Biochemist: The target is cysteine-rich intestinal protein 1: MPKCPNCQKEVYFAEKVTSLGKDWHRPCLKCAKCSKTLSSGAHAEHGGKPYCHNPCYSALFGPGGFGRGGSESHKY

The starting antibody Fv, numbered sequentially along each chain, is: VH: EVQLQQSGTVLARPGTSVKMSCKASGYTFTDYFIHWVKQRPGQGLEWIGSIDPDNGDTNYKQKFKGKAKLTAVTSASTAYMEVNSLTNEDSAVYYCTRLSPAFGEAYWGQGTLVTVSA VL: DIQMTQTTSSLSASLGDRVTIGCRASQDLYHVLNWYQQKPDGAVRLLIYYASNLASGVPSRFSGSGSGTHFSLTISNLEQEDIGTYFCHQAFTSPVTFGSGTKLEIK

Where does it sit?

Structural biologist: Target Tyr12, Phe13 and Ala14 lie in a loop facing VL and part of VH. VH also covers target Glu15, His25, Arg26 and Pro27, and reaches Thr37 and Ser39. All structures here are computed, as is every judgment of whether binding rises, falls or holds; nothing is measured.

Biochemist: Would VH L99F, S100M, A102P and A106S together be a step backward?

Structural biologist: No, a predicted step forward, and the new running best. In CDR-H3, Leu99 and Ser100 only graze target Glu15, whereas Phe99 packs against target Ala14 and Met100 against Glu15 and Pro27. Pro102 rests on Glu15 but gives up alanine's backbone hydrogen bonds to target Lys9 and Glu15. Position 106 makes no steady contact either way. Fuller packing may explain the gain, but no single mutation can take the credit.

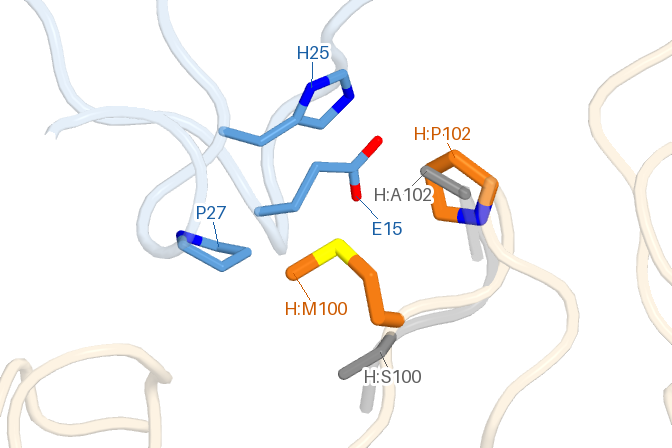
VH A102P and S100M near target Glu15, His25 and Pro27, with old side chains gray, new ones orange and target residues blue. The close-ups each come from a single predicted structure, whose polar contacts are dashed; the text goes by what most predictions agree on, which may be fewer bonds.

Biochemist: Is the VH Y32Q variant worth synthesizing if my goal is tighter binding?

Structural biologist: No, it is predicted to bind worse. Both side chains touch target Pro27 from CDR-H1, but an aromatic ring probably suits proline better than a polar amide does. Nearby, VH Thr30 loses target Thr37, and VH Asp31 its salt bridge to target Lys30. Tyr32 stays.

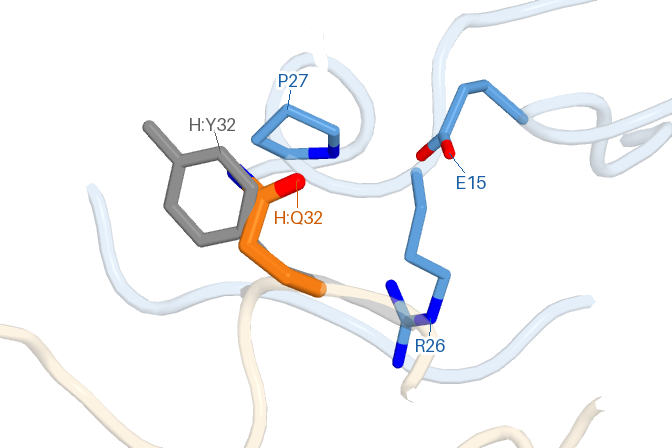
VH Y32Q with target Glu15, Arg26 and Pro27.

Biochemist: Give me a call on VH T28V: keep, cut, or indifferent?

Structural biologist: Indifferent; predicted binding is flat. This CDR-H1 threonine just brushes target Thr37 and valine makes no steady contact, so little seems at stake. Thr28 remains.

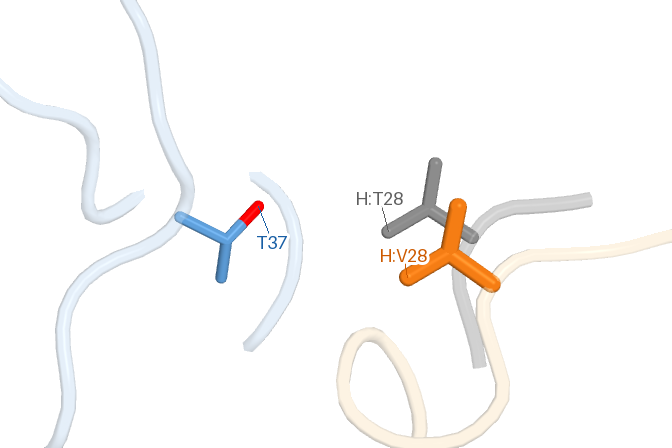
VH T28V with target Thr37.

Biochemist: Tell me if VH P101L compromises binding.

Structural biologist: It doesn't; modelled binding strengthens, making this the running best. Pro101 has no steady contact in this design, while Leu101 hydrogen-bonds to target Glu15 through its backbone. Proline lacks an amide hydrogen, so replacing it plausibly frees a donor. The neighboring CDR-H3 residues also pack more widely, with Met100 reaching target His25, although VL Tyr50 loses its hydrogen bond to Glu15.

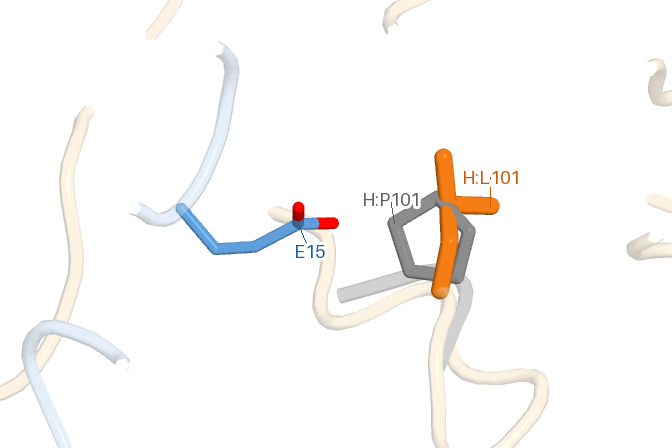
VH P101L with target Glu15.

Biochemist: Would VH D31L and F99H with VL Y50L and S94E set us back?

Structural biologist: No, more like standing still in the predictions, so none carries forward. VH Leu31 trades a hydrogen bond to target Thr37 for packing on Thr37 and Lys30. VH His99 still touches target Ala14 and now hydrogen-bonds to Glu15. VL positions 50 and 94 keep target Tyr12 and Phe13, respectively. Gains and losses could be cancelling.

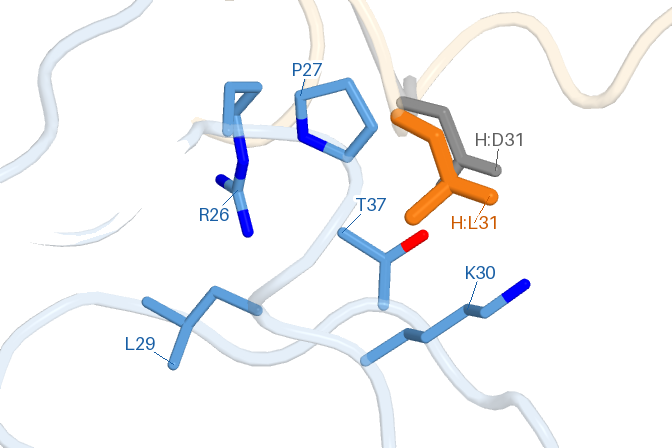
VH D31L with target Arg26, Pro27, Leu29, Lys30 and Thr37.

Biochemist: Is VH M100A worth making?

Structural biologist: No, expect weaker binding. Methionine's long, flexible side chain spans target Glu15, His25 and Pro27, while alanine hardly reaches Glu15. That suggests this patch needs filling, and Met100 stays.

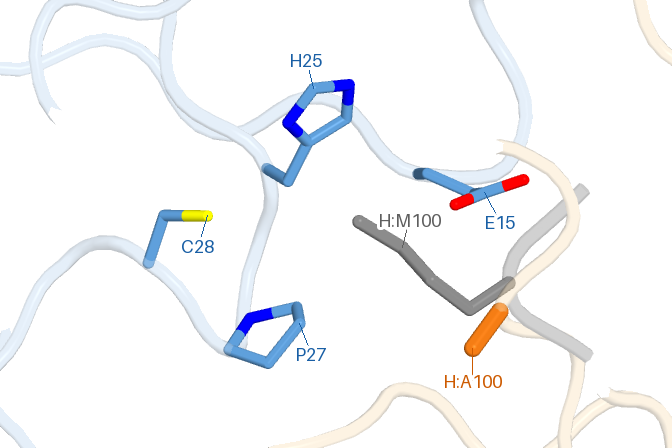
VH M100A with target Glu15, His25, Pro27 and Cys28.

Biochemist: Keep, cut, or indifferent on VH H35K and F103E with VL S94N and V96P?

Structural biologist: Cut; predicted binding is far worse. In the running best, VH His35 hydrogen-bonds to the backbone of target Ala14, VH Phe103 lies against target Cys7 and Lys9, and VL Ser94 and Val96 touch target Phe13. The variant cannot be placed reliably. Putting charges into packed positions may be costly, but I can't single out a cause.

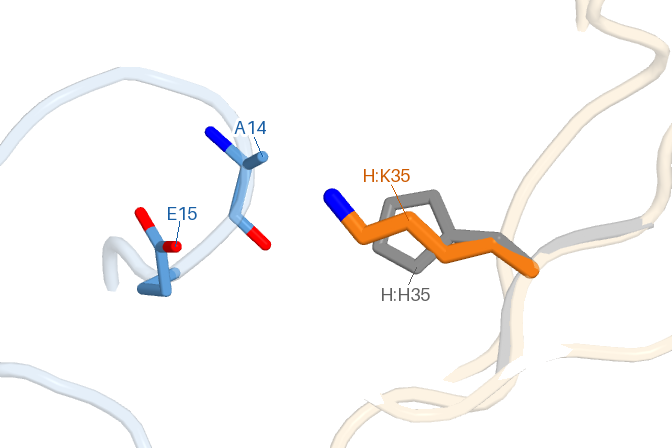
VH H35K, laid onto the earlier design's pose, with target Ala14 and Glu15.

Biochemist: Does VH N59T compromise binding?

Structural biologist: No, computed binding is intact, though no better. Asparagine and threonine, both small and polar, each touch target Phe13 from CDR-H2. The running best keeps Asn59.

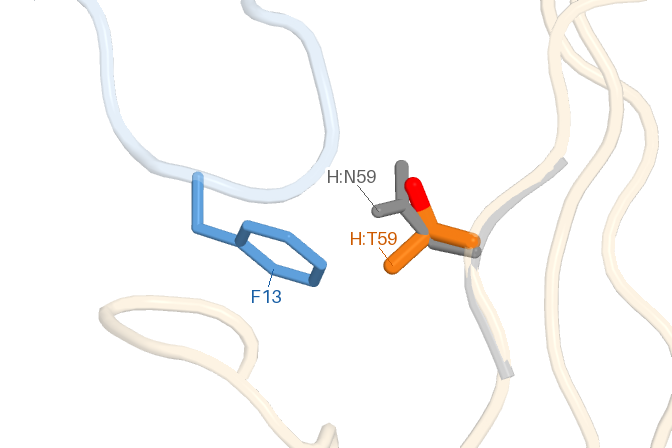
VH N59T with target Phe13.

Biochemist: Would VL V96A be a step backward?

Structural biologist: No, the prediction improves, and this becomes the running best. Alanine in CDR-L3 packs against target Phe13, as valine does. The contacts don't explain the gain: VH Asn59 actually loosens from Phe13, and VL Ala91 loses a backbone hydrogen bond to target Ala14.

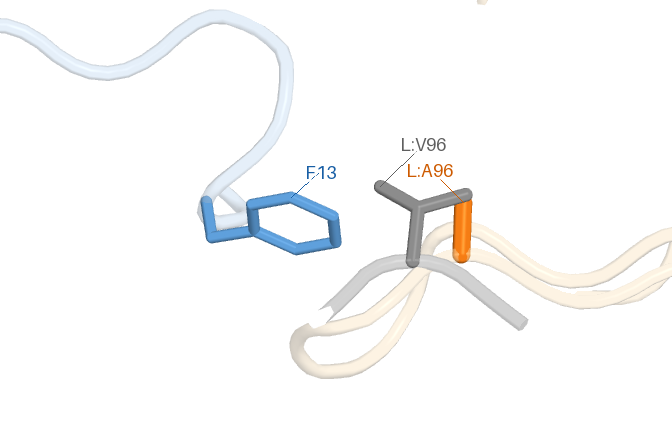
VL V96A with target Phe13.

Biochemist: Is VL V32W worth synthesizing?

Structural biologist: No, it is expected to bind far worse. In CDR-L1, tryptophan keeps valine's contact with target Tyr12 and adds Glu10. Yet across the interface, VH Thr30 and Asp54 lose contacts with target Thr37. The bulky ring may shift the whole fit, so Val32 stays.

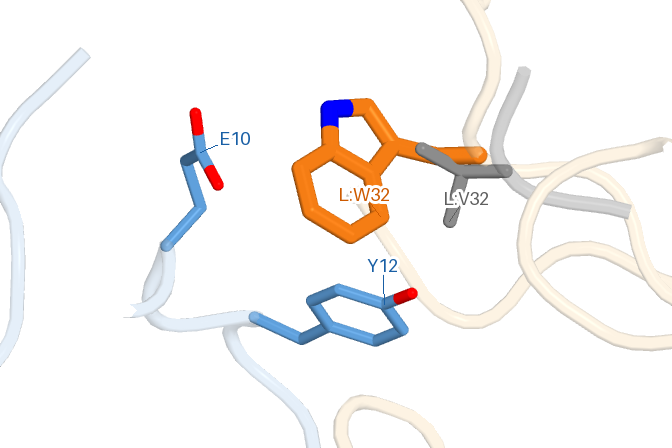
VL V32W with target Glu10 and Tyr12.

Biochemist: What's your call on VL F92M?

Structural biologist: Indifferent; modelled binding holds level. Methionine packs on target Tyr12 as phenylalanine does, suggesting this CDR-L3 position doesn't require a ring. Phe92 remains.

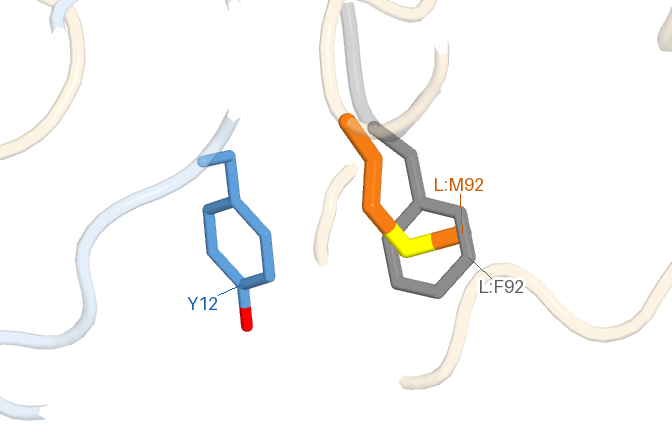
VL F92M with target Tyr12.

Biochemist: Tell me if VL A96L compromises binding.

Structural biologist: No, predicted binding is about the same, and Ala96 stays. Leucine keeps target Phe13 and adds Ala14, while VH Phe33 loses target Val17. Since leucine matches alanine, size alone can't explain valine's poorer showing. Its branching next to the backbone might, but that is a guess.

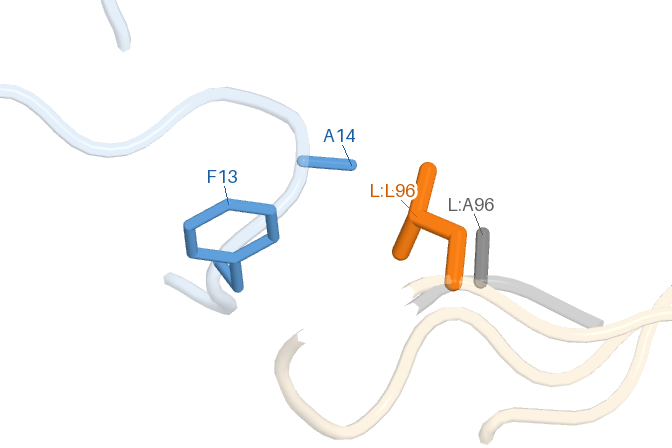
VL A96L with target Phe13 and Ala14.

Biochemist: Would VH D31N and F33Y with VL V32F and A91L be a step backward?

Structural biologist: Yes, a large one by prediction, so all are dropped. Beforehand, VH Asp31 hydrogen-bonds to target Thr37, and VH Phe33 nestles among target Ala14 through Val17 and Arg26. VL Val32 and Ala91 sit by target Tyr12. Afterward there is no trustworthy pose. Three of these mutations add bulk, so crowding is plausible, though unproven for any one.

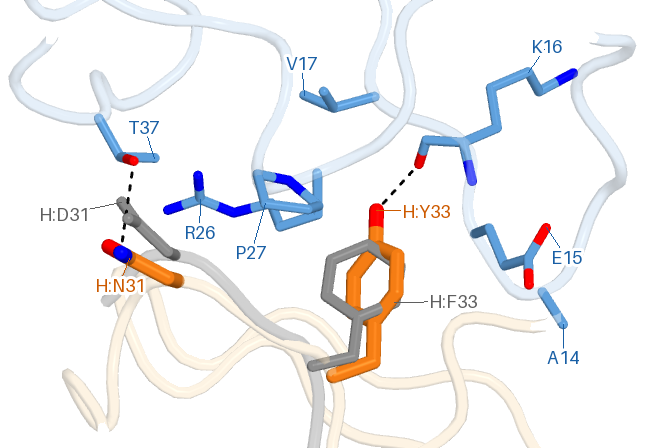
VH F33Y and D31N with target Ala14, Glu15, Lys16, Val17, Arg26, Pro27 and Thr37.

Biochemist: Is VH N59W worth making for tighter binding?

Structural biologist: No, computed binding falls sharply. Asparagine lightly touches target Phe13, but tryptophan finds no steady contact. VH His35 also loses its hydrogen bond to target Ala14, and VH Thr30 its hold on target Thr37. With threonine tolerated here earlier, I infer that tryptophan is too large. Asn59 stays.

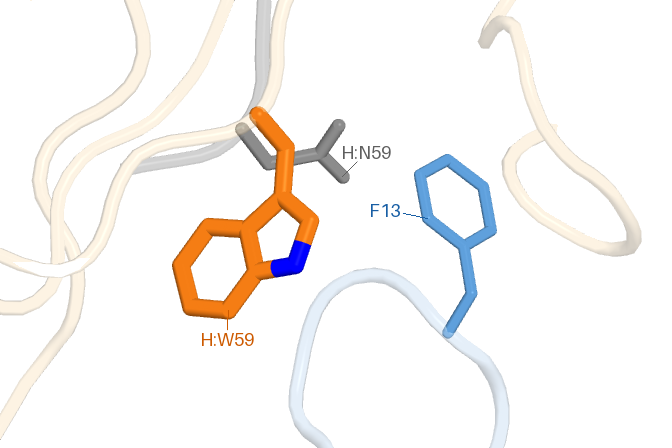
VH N59W with target Phe13.

Biochemist: Give me a call on VH D54Y and P102L with VL Y50V and P95K.

Structural biologist: Cut; the prediction is much worse. VH Asp54 normally forms a salt bridge with target Arg26 and a hydrogen bond to Ser39, and VH Pro102 packs on target Lys9, Glu15 and His25. VL Tyr50 meets target Tyr12, while VL Pro95 skims Phe13. The variant has no dependable placement. Tyrosine cannot supply that salt bridge, but the other mutations may matter as much.

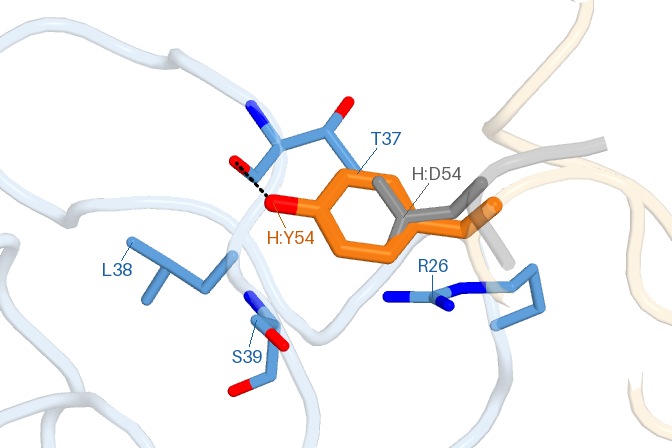
VH D54Y with target Arg26, Thr37, Leu38 and Ser39.

Biochemist: Do VH T30L, F33L and F103L with VL V32I compromise binding?

Structural biologist: Yes, severely in the model, so none is kept. VH Leu30 cannot make threonine's hydrogen bond to target Thr37. VH Leu33 retains target Glu15 and Arg26 but loses Ala14, Lys16 and Val17, and VH Leu103 lets go of target Cys7 and Lys9. VL Ile32 still meets target Tyr12. Leucine seems to cover less than the rings do, though the effects aren't separable.

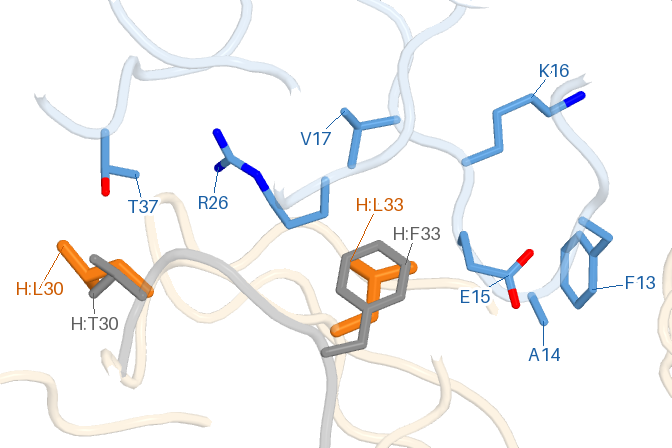
VH F33L and T30L with target Phe13, Ala14, Glu15, Lys16, Val17, Arg26 and Thr37.

Biochemist: Would VH D31Q and L101I with VL A91T and F92D be a step backward?

Structural biologist: Yes, predicted binding worsens greatly, and the running best stands. VH Gln31 exchanges the hydrogen bond to target Thr37 for one to the backbone of Ser35. VH Ile101 loses the backbone bond to target Glu15. VL position 91 stays marginal, and VL Asp92 gives up phenylalanine's packing on target Tyr12. The losses at Glu15 and Tyr12 are plausible contributors, but neither is isolated.

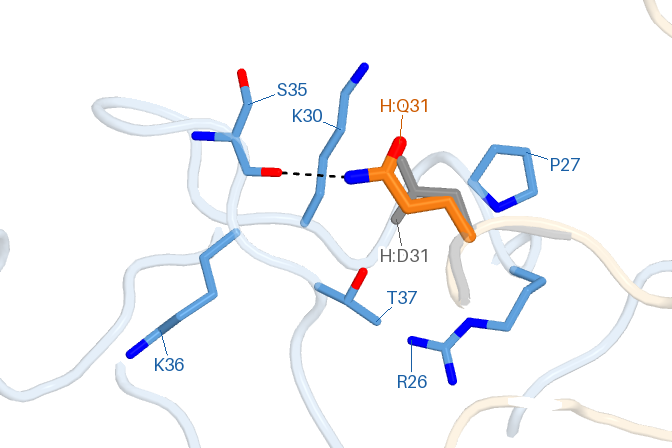
VH D31Q with target Arg26, Pro27, Lys30, Ser35, Lys36 and Thr37.

Biochemist: Is VH D31H worth synthesizing?

Structural biologist: No, expect it to bind worse. Histidine touches target Thr37 without aspartate's hydrogen bond, and VH Thr30 and Asp54 lose Thr37 too. Leucine also lacks that bond yet appears in a neutral combination, so the wider disturbance may matter more. Asp31 stays.

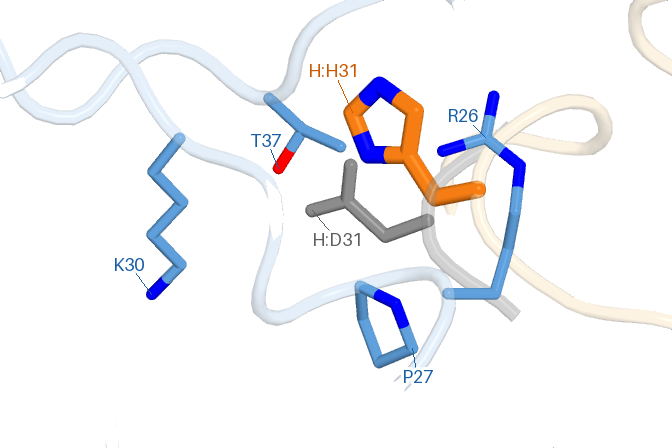
VH D31H with target Arg26, Pro27, Lys30 and Thr37.

Biochemist: Which design comes out best overall?

Structural biologist: The one from round nine, carrying VH L99F, S100M, P101L, A102P and A106S with VL V96A. It is predicted to bind far better than the start, with a confidently modelled interface: VH: EVQLQQSGTVLARPGTSVKMSCKASGYTFTDYFIHWVKQRPGQGLEWIGSIDPDNGDTNYKQKFKGKAKLTAVTSASTAYMEVNSLTNEDSAVYYCTRFMLPFGESYWGQGTLVTVSA VL: DIQMTQTTSSLSASLGDRVTIGCRASQDLYHVLNWYQQKPDGAVRLLIYYASNLASGVPSRFSGSGSGTHFSLTISNLEQEDIGTYFCHQAFTSPATFGSGTKLEIK

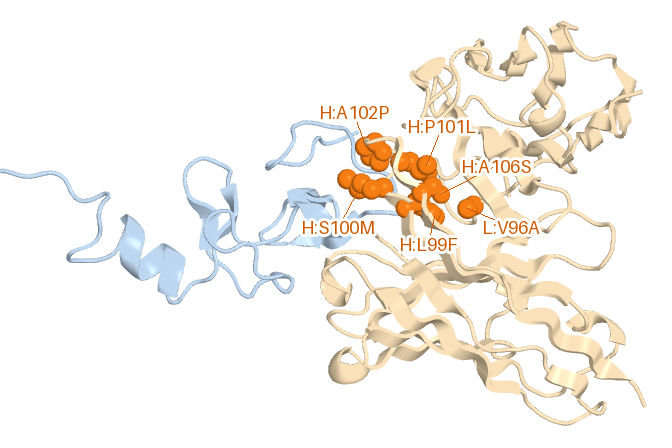
The whole final complex, with the target pale blue, the binder pale orange and side chains that differ from the start as orange spheres.

Biochemist: So what does this target want from a binder?

Structural biologist: The predictions favor a CDR-H3 that fills the surface around target Glu15, His25 and Pro27. The clearest evidence is for a long hydrophobic side chain at VH 100 and leucine at VH 101, whose backbone bonds to Glu15. They also favor an aromatic VH Tyr32 against target Pro27.

Less directly, they support VH Phe33 and Phe103 for broad packing, VH His35 for the backbone of target Ala14, VH Asp52 and Asp54 for target Arg26, and VH Thr30 and Asp31 for target Thr37.

Around target Tyr12 and Phe13, they favor a compact hydrophobic residue at VL 32, phenylalanine or methionine at VL 92, alanine or leucine at VL 96, and a small polar residue at VH 59. They argue against tryptophan at VL 32 or VH 59, alanine at VH 100, glutamine at VH 32 and histidine at VH 31. An added contact is not enough to improve predicted binding when others are lost elsewhere.